# Recognition of a cyanobacterial dehydratase by a nanobody

The target was 4a-hydroxytetrahydrobiopterin dehydratase from Cyanophyceae.

Target sequence: MVLANKANSSPEDIGANLTPDEIKDSLGVLTGWDLVDGHHLHKAWTFQDFSSALDWVSHAGAICEKQGHHADFKLGWGYAEAITYTHQSEGLTRADIALATELDSIEGVDMS

Starting nanobody: EVQLVESGGGLVQAGGSLRLSCVASGIDFDSNGMAWYRQPPGNERDWVATIIRKKTNYADSVKGRFTVSRDNAKNTLYLQMNSLEPEDTATYYCWDTLYMIWGQGTLVTVSS

Modelled complex:
């Protein structure tokens, strides 16, 4: 289990945690994403080599910057993983679903 | 105000075809993940199909018979349903990943 960050800055509640039904409906749409410990979403992708995985993570990072919501990434030869949750709420909000949706939309990267 | 309005349902004989429409207003249609769900009488809502940009996914029970598509100029999501079976009888709903709202649904009844 990889826990990248602790939400302990002076955050304000800008979104409500998703209900169990909202999470279930979102996981129906988001193919390959898993709910871990009722706390975060996780997905892994495979690629032919390290360069392709790095390129994917670079595109994913740009999406995070555009949305103002950031996943944690793990990167290795032929794979990348993304973990998203809302630190301020210690769970999932609509921001996590929006991010996961756009990460699923990445095209033009050589995935295997 | 964000709204999703489904239409195109009706009564059709087994083996027939229908095309459902879902018109979206008040959302950024181009970037959303969109999906169709259905609720058979007396049952829970089940996922049917997803479209995220150009990527589509389908439930096993509808693969090869249903096609999801979108027309961004009209803010409209479509579900083309062919080779309909009585088990396809349900109220069909569209759903978006960003706002997580449901329309009123459109009833499809497939008679044998």
């Amino acid at each position: 289990m990889v826990l990248a960050n602790k939400a302990n800055s002076s955050p304000e509640d800008i979104g409500a945690n998703l209900t169990p039904d909202e999470i279930k409906d979102s996981l129906g749409v988001l193919t390959g994403w898993d709910l871990v410990d009722g706390h975060h979403l996780h997905k892994a992708w495979t690629f032919q080599d390290f360069s392709s995985a790095l390129d994917w993570v670079s595109h994913a990072g740009a999406i995070c910057e555009k949305q103002g919501h950031h996943a944690d990434f793990k990167l290795g030869w032929g794979y990348a993983e993304a973990i998203t949750y809302t630190h301020q709420s210690e769970g999932l909000t609509r921001a996590d679903i929006a991010l996961a949706t756009e990460l699923d939309s990445i095209e033009g990267v050589d995935m295997s | 105000e964000v709204q999703l309005v489904e239409s195109g349902g009706g009564l059709v004989q087994a083996g027939g075809s229908l095309r459902l429409s879902c018109v979206a207003s008040g959302i950024d249609f181009d970037s959303n993940g969109m999906a169709w769900y259905r609720q058979p009488p007396g049952n829970e809502r089940d996922w049917v199909a997803t479209i995220i940009r150009k990527k589509t996914n389908y439930a096993d029970s509808v693969k090869g018979r249903f096609t999801v598509s979108r027309d961004n100029a009209k803010n409209t999501l479509y579900l083309q349903m062919n080779s309909l079976e009585p088990e396809d009888t349900a109220t069909y709903y569209c759903w978006d990943t960003l706002y997580m709202i449901w329309g009123q649904g459109t009833l499809v009844t497939v008679s044998s």

Residues are numbered sequentially along each chain, without an antibody numbering scheme. All structures and effects of substitution were inferred by computation, and none was measured.

The nanobody lay across a largely helical surface. Its framework residues Y37, E44, W47 and W102 met target K24, D25, G28 and V29, while CDR2 reached target V29, T31, T101 and D104 to I106. CDR3 touched both regions and extended to target L18, E22, R94 and I97. Each mutant was built on and compared with the incumbent, the best design up to that point.

## R53L

Binder R53, in CDR2, rested against target S105. With leucine there, predicted affinity fell far below the incumbent's, and no reliable pose emerged. This polar edge, near target E107, may suit a long, charged side chain better than a hydrocarbon.

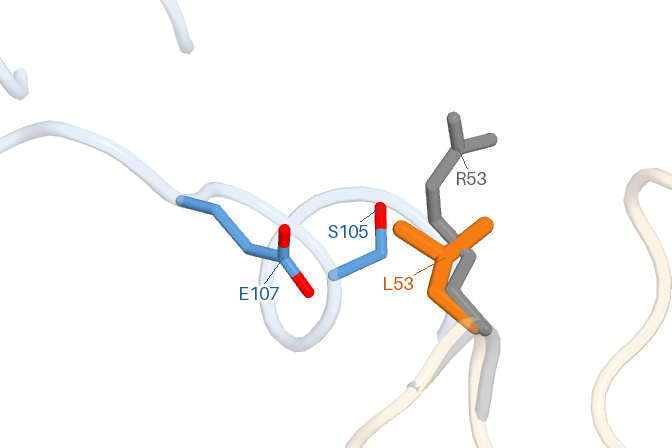
R53L overlaid on the earlier pose near target S105 and E107, with the old side chain gray, the new one orange and target residues blue. Dashes in these pictures mark polar contacts in a single prediction; some don't hold up in repeat predictions, and the text doesn't count them.

## T50V+N57I

In CDR2, T50 packed against target V29, and N57 hydrogen-bonded to target T31. When both substitutions were introduced, predicted binding weakened greatly. The complex could not be modelled with confidence. Two polar groups had been removed together, so neither can be blamed alone.

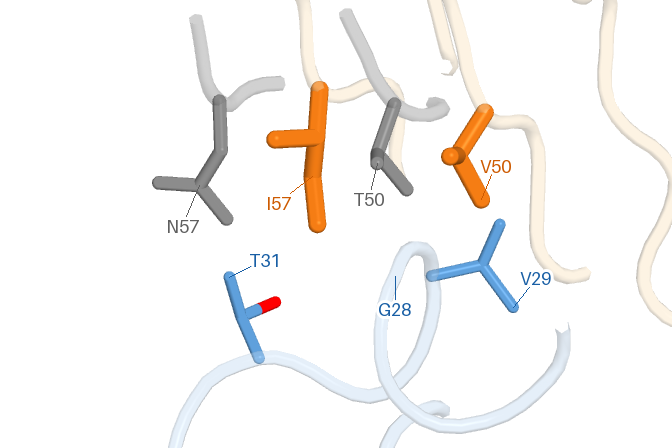
T50V+N57I beside target G28, V29 and T31.

## G33Y

G33, in CDR1, only grazed target T101. Against the incumbent, the tyrosine mutant lost heavily on predicted affinity and had no dependable placement. The ring was probably too large for the space beside the target helix.

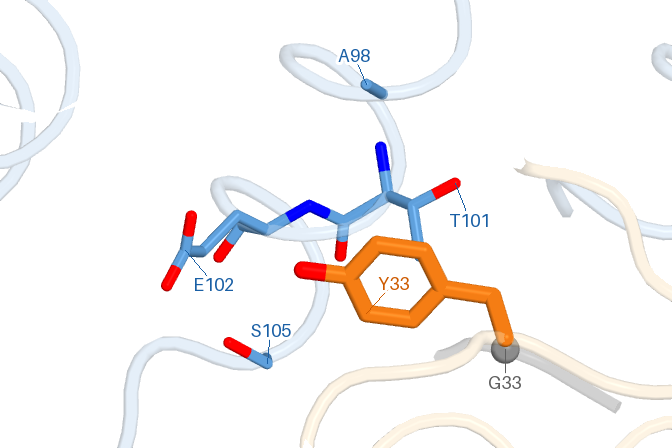
G33Y overlaid on the earlier pose near target A98, T101, E102 and S105.

## T97P+M100W

In CDR3, T97 touched target V29 and hydrogen-bonded to target T101, while M100 lay against target L18, E22, R94 and I97. Predicted affinity improved, and this mutant became the incumbent.

P97 gave up the hydrogen bond but packed against both of threonine's partners, and W100 kept all four of methionine's. Elsewhere, binder R45 gained a salt bridge to target D25, binder I52 reached target D104, and binder R53 hydrogen-bonded to the target's S105 backbone. Proline may have stiffened the loop and the indole may have filled its site more fully, but their contributions were not separated.

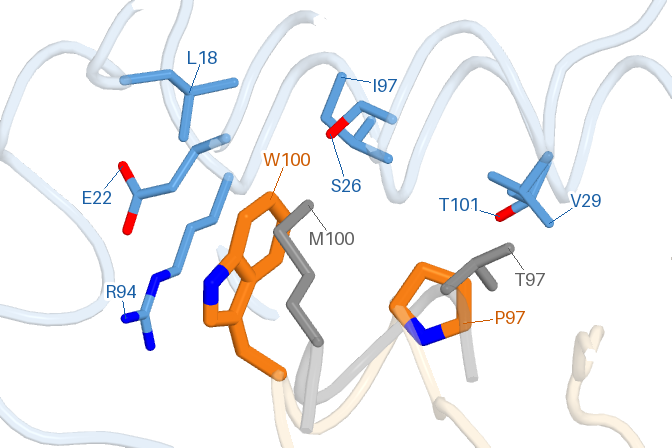
T97P+M100W among target L18, E22, S26, V29, R94, I97 and T101.

## W100L

Binder W100 covered target L18, E22, R94 and I97. When leucine replaced it, predicted binding weakened sharply, leaving no credible pose. Hydrophobicity alone seemed insufficient, perhaps because leucine lacks the reach of tryptophan or methionine.

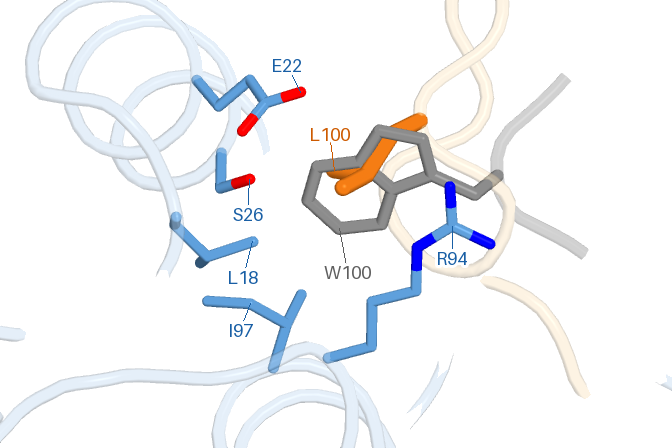
W100L near target L18, E22, R94 and I97.

## I52F+K55I

In CDR2, I52 packed against target D104 and S105, and K55 now only brushed D104. This pair lost to the incumbent by a wide margin in predicted affinity, and its placement was uncertain. Ring bulk, or the removal of a positive charge near an aspartate, could have been responsible.

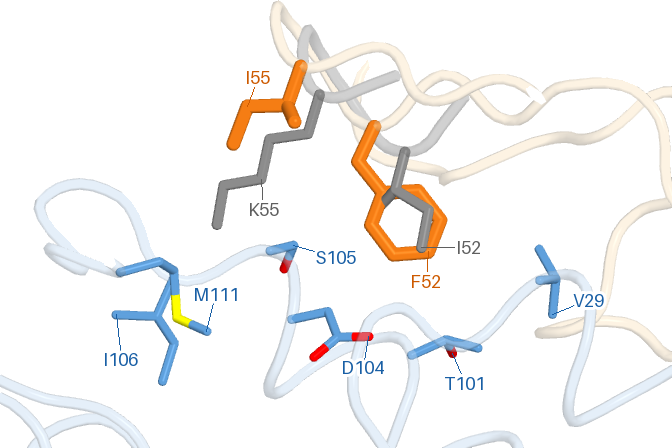
I52F+K55I near target T101, D104, S105 and I106.

## I52Y

Here binder I52, with its contacts to target D104 and S105, was changed alone. Predicted affinity diminished. Y52 packed against target T101, E102 and S105 and hydrogen-bonded to E102, but it left D104, and binder R53 lost its packing on target S105. The ring apparently disturbed the local fit more than the new bond could repay.

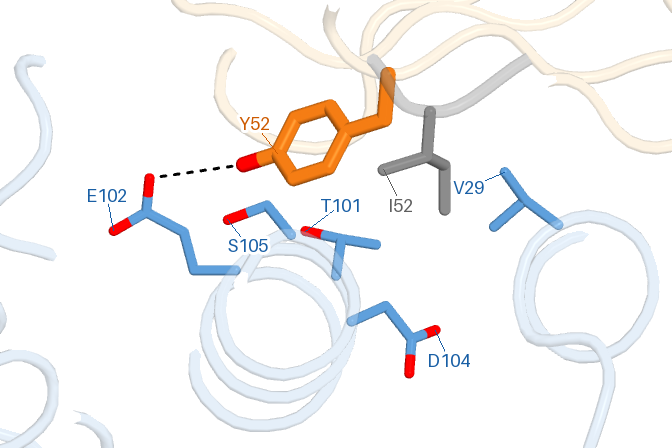
I52Y beside target T101, E102, D104 and S105.

## A35F

A35, in CDR1, made marginal contact with target V29. With phenylalanine introduced, binding was predicted to be much weaker, and no convincing complex formed. A large ring here probably crowded the target helix off the nanobody's face.

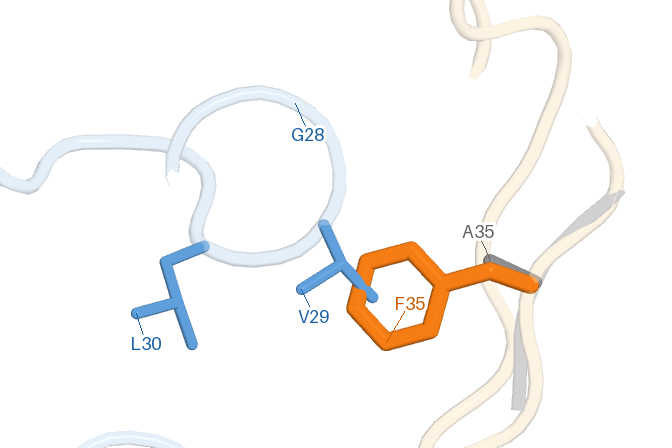
A35F overlaid on the earlier pose near target G28, V29 and L30.

## Y99S

Y99, in CDR3, leaned on target M1. The serine mutant roughly tied on predicted affinity and was not carried forward. S99 made no persistent contact, suggesting that the target's N-terminus, probably mobile, contributed little.

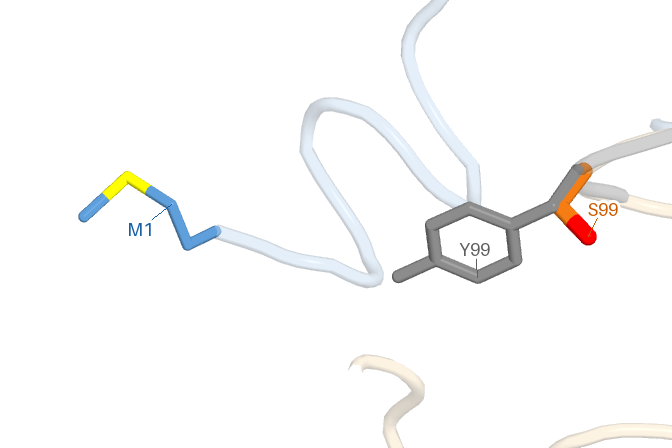
Y99S beside target M1.

## T50M

Binder T50, which packed against target V29, was now replaced alone. Predicted affinity dropped below the incumbent's. Despite its length, M50 scarcely reached that valine, so a compact side chain seemed to fit the site better.

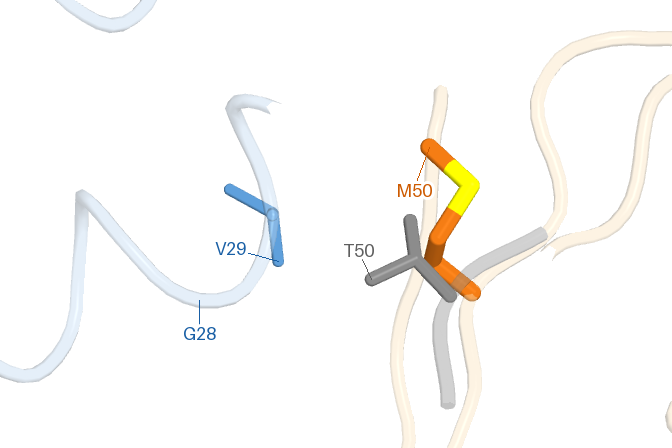
T50M near target G28 and V29.

## N32P+W100M

N32, in CDR1, had no lasting target contact, whereas W100 touched target L18, E22, R94 and I97. When both substitutions were made, predicted binding weakened.

P32 packed against target T101 and E102, but M100 missed target E22. Binder R53 gained a salt bridge to target E102 and traded its backbone hydrogen bond for another to target S105. Binder N57 and W95 lost their packing on target T31 and S26, respectively. The smaller residue at 100 may have cost coverage, although proline could also have shifted the pose.

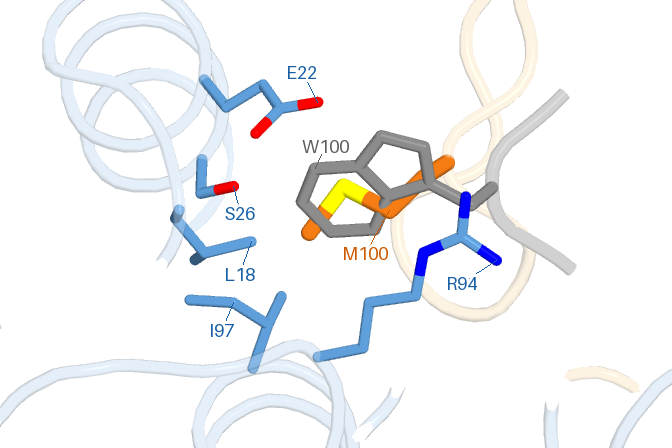
W100M among target L18, E22, S26, R94 and I97.

## N57T+Y99S

Binder N57 lay against target T31, and Y99 against target M1. This mutant about matched the incumbent in predicted affinity and did not replace it. T57 both packed against and hydrogen-bonded to target T31, while S99 again had no steady partner. Since Y99S alone had been neutral, threonine appeared to be an acceptable small polar substitute at 57.

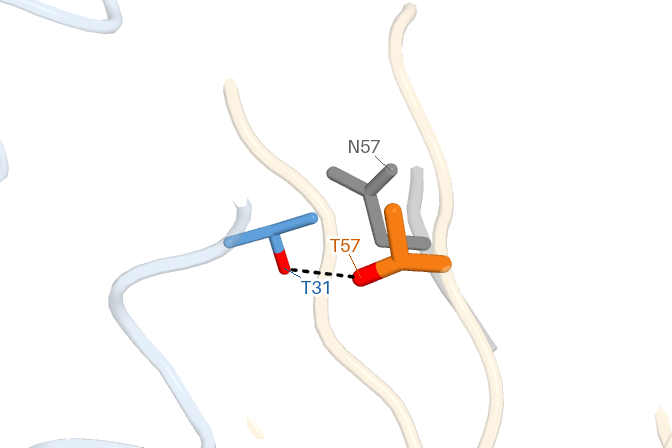
N57T beside target T31.

## W95R+L98V

In CDR3, W95 covered target S26 and V29, and L98 touched target A98. Predicted affinity diminished severely, with no trustworthy pose. Exchanging a flat aromatic surface for a charge next to a valine was a plausible cause, but the shortening at 98 was not tested separately.

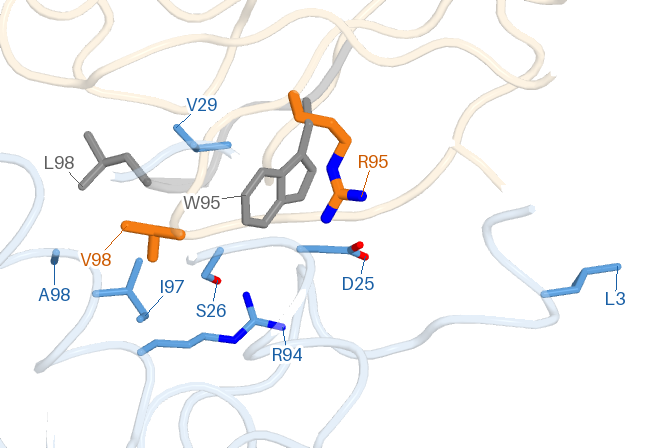
W95R+L98V near target D25, S26, V29 and A98.

## W100E

Binder W100 still spanned target L18, E22, R94 and I97. When glutamate took its place, predicted binding was far weaker and the pose was unresolved. Target R94 offered a possible countercharge, but a carboxylate probably fared badly beside target E22 and the two hydrophobic residues.

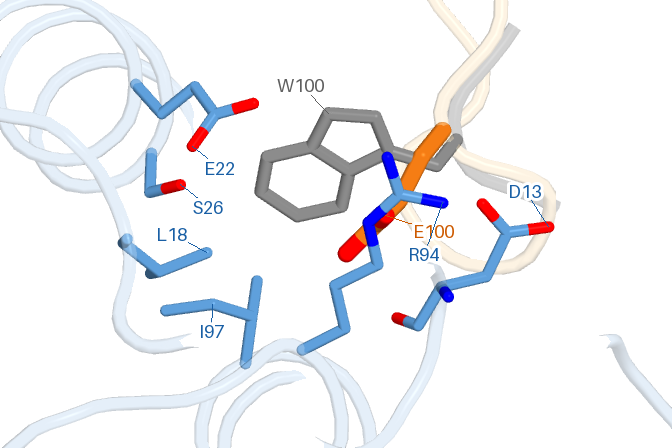
W100E overlaid on the earlier pose near target L18, E22, R94 and I97.

## D30I

D30, in CDR1, had no stable contact with the target. The isoleucine mutant won on predicted affinity and became the incumbent. I30 had no stable contact either, though binder N32 now packed against target S105. The contacts do not readily explain the gain, which may reflect a change in loop shape or one less negative charge near an acidic surface.

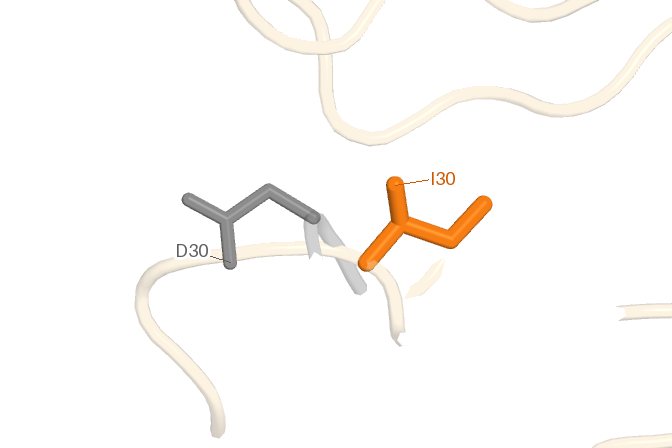
D30I, with no target residue close enough to be drawn.

## G33V

In this incumbent, binder G33 had no steady partner. With valine there, predicted affinity improved, and the substitution was kept.

V33 packed against target T101. Binder A35 settled onto target V29, binder Y37 hydrogen-bonded to that valine's backbone, and binder W95 reached target D25. In exchange, binder N32 and R53 lost their packing on target S105, and binder T50 lost a hydrogen bond to the target's G28 backbone. Valine seemed to fill a gap too small for tyrosine, although tyrosine had been tried in the starting design.

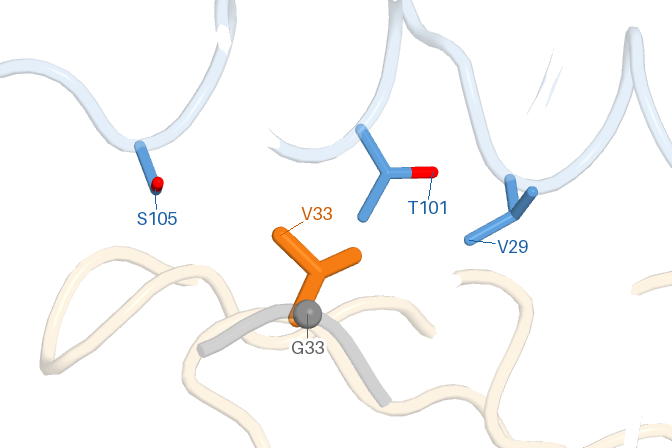
G33V near target V29, T101 and S105.

## The resulting design

The best design carried D30I+G33V+T97P+M100W. Its predicted binding was far better than the starting nanobody's, and its interface was modelled with confidence.

Final nanobody: EVQLVESGGGLVQAGGSLRLSCVASGIDFISNVMAWYRQPPGNERDWVATIIRKKTNYADSVKGRFTVSRDNAKNTLYLQMNSLEPEDTATYYCWDPLYWIWGQGTLVTVSS

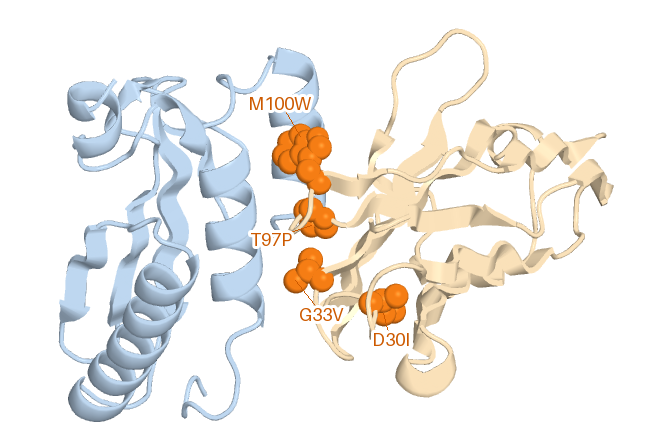
The whole final complex, with the target pale blue, the binder pale orange and the side chains that differ from the start as orange spheres.

## What the target asks of a binder

The predictions favored a close fit around target V29, with binder A35, T50 and P97 compact and W95 supplying an aromatic face. The patch at target L18, E22, R94 and I97 suited tryptophan at binder 100, while target T101 suited a small branched residue at binder 33.

Polar contacts bordered this core. Binder E44 and D46 paired with target K24, R45 with target D25, and R53 with target E107, while Y37 hydrogen-bonded to the target backbone. Of these, only R53 was varied. Away from the interface, isoleucine was preferred to aspartate at binder 30, and position 99 tolerated serine.

The predictions disfavored aromatic rings at binder 33, 35 and 52, methionine at 50, leucine at 53, and leucine or glutamate at 100.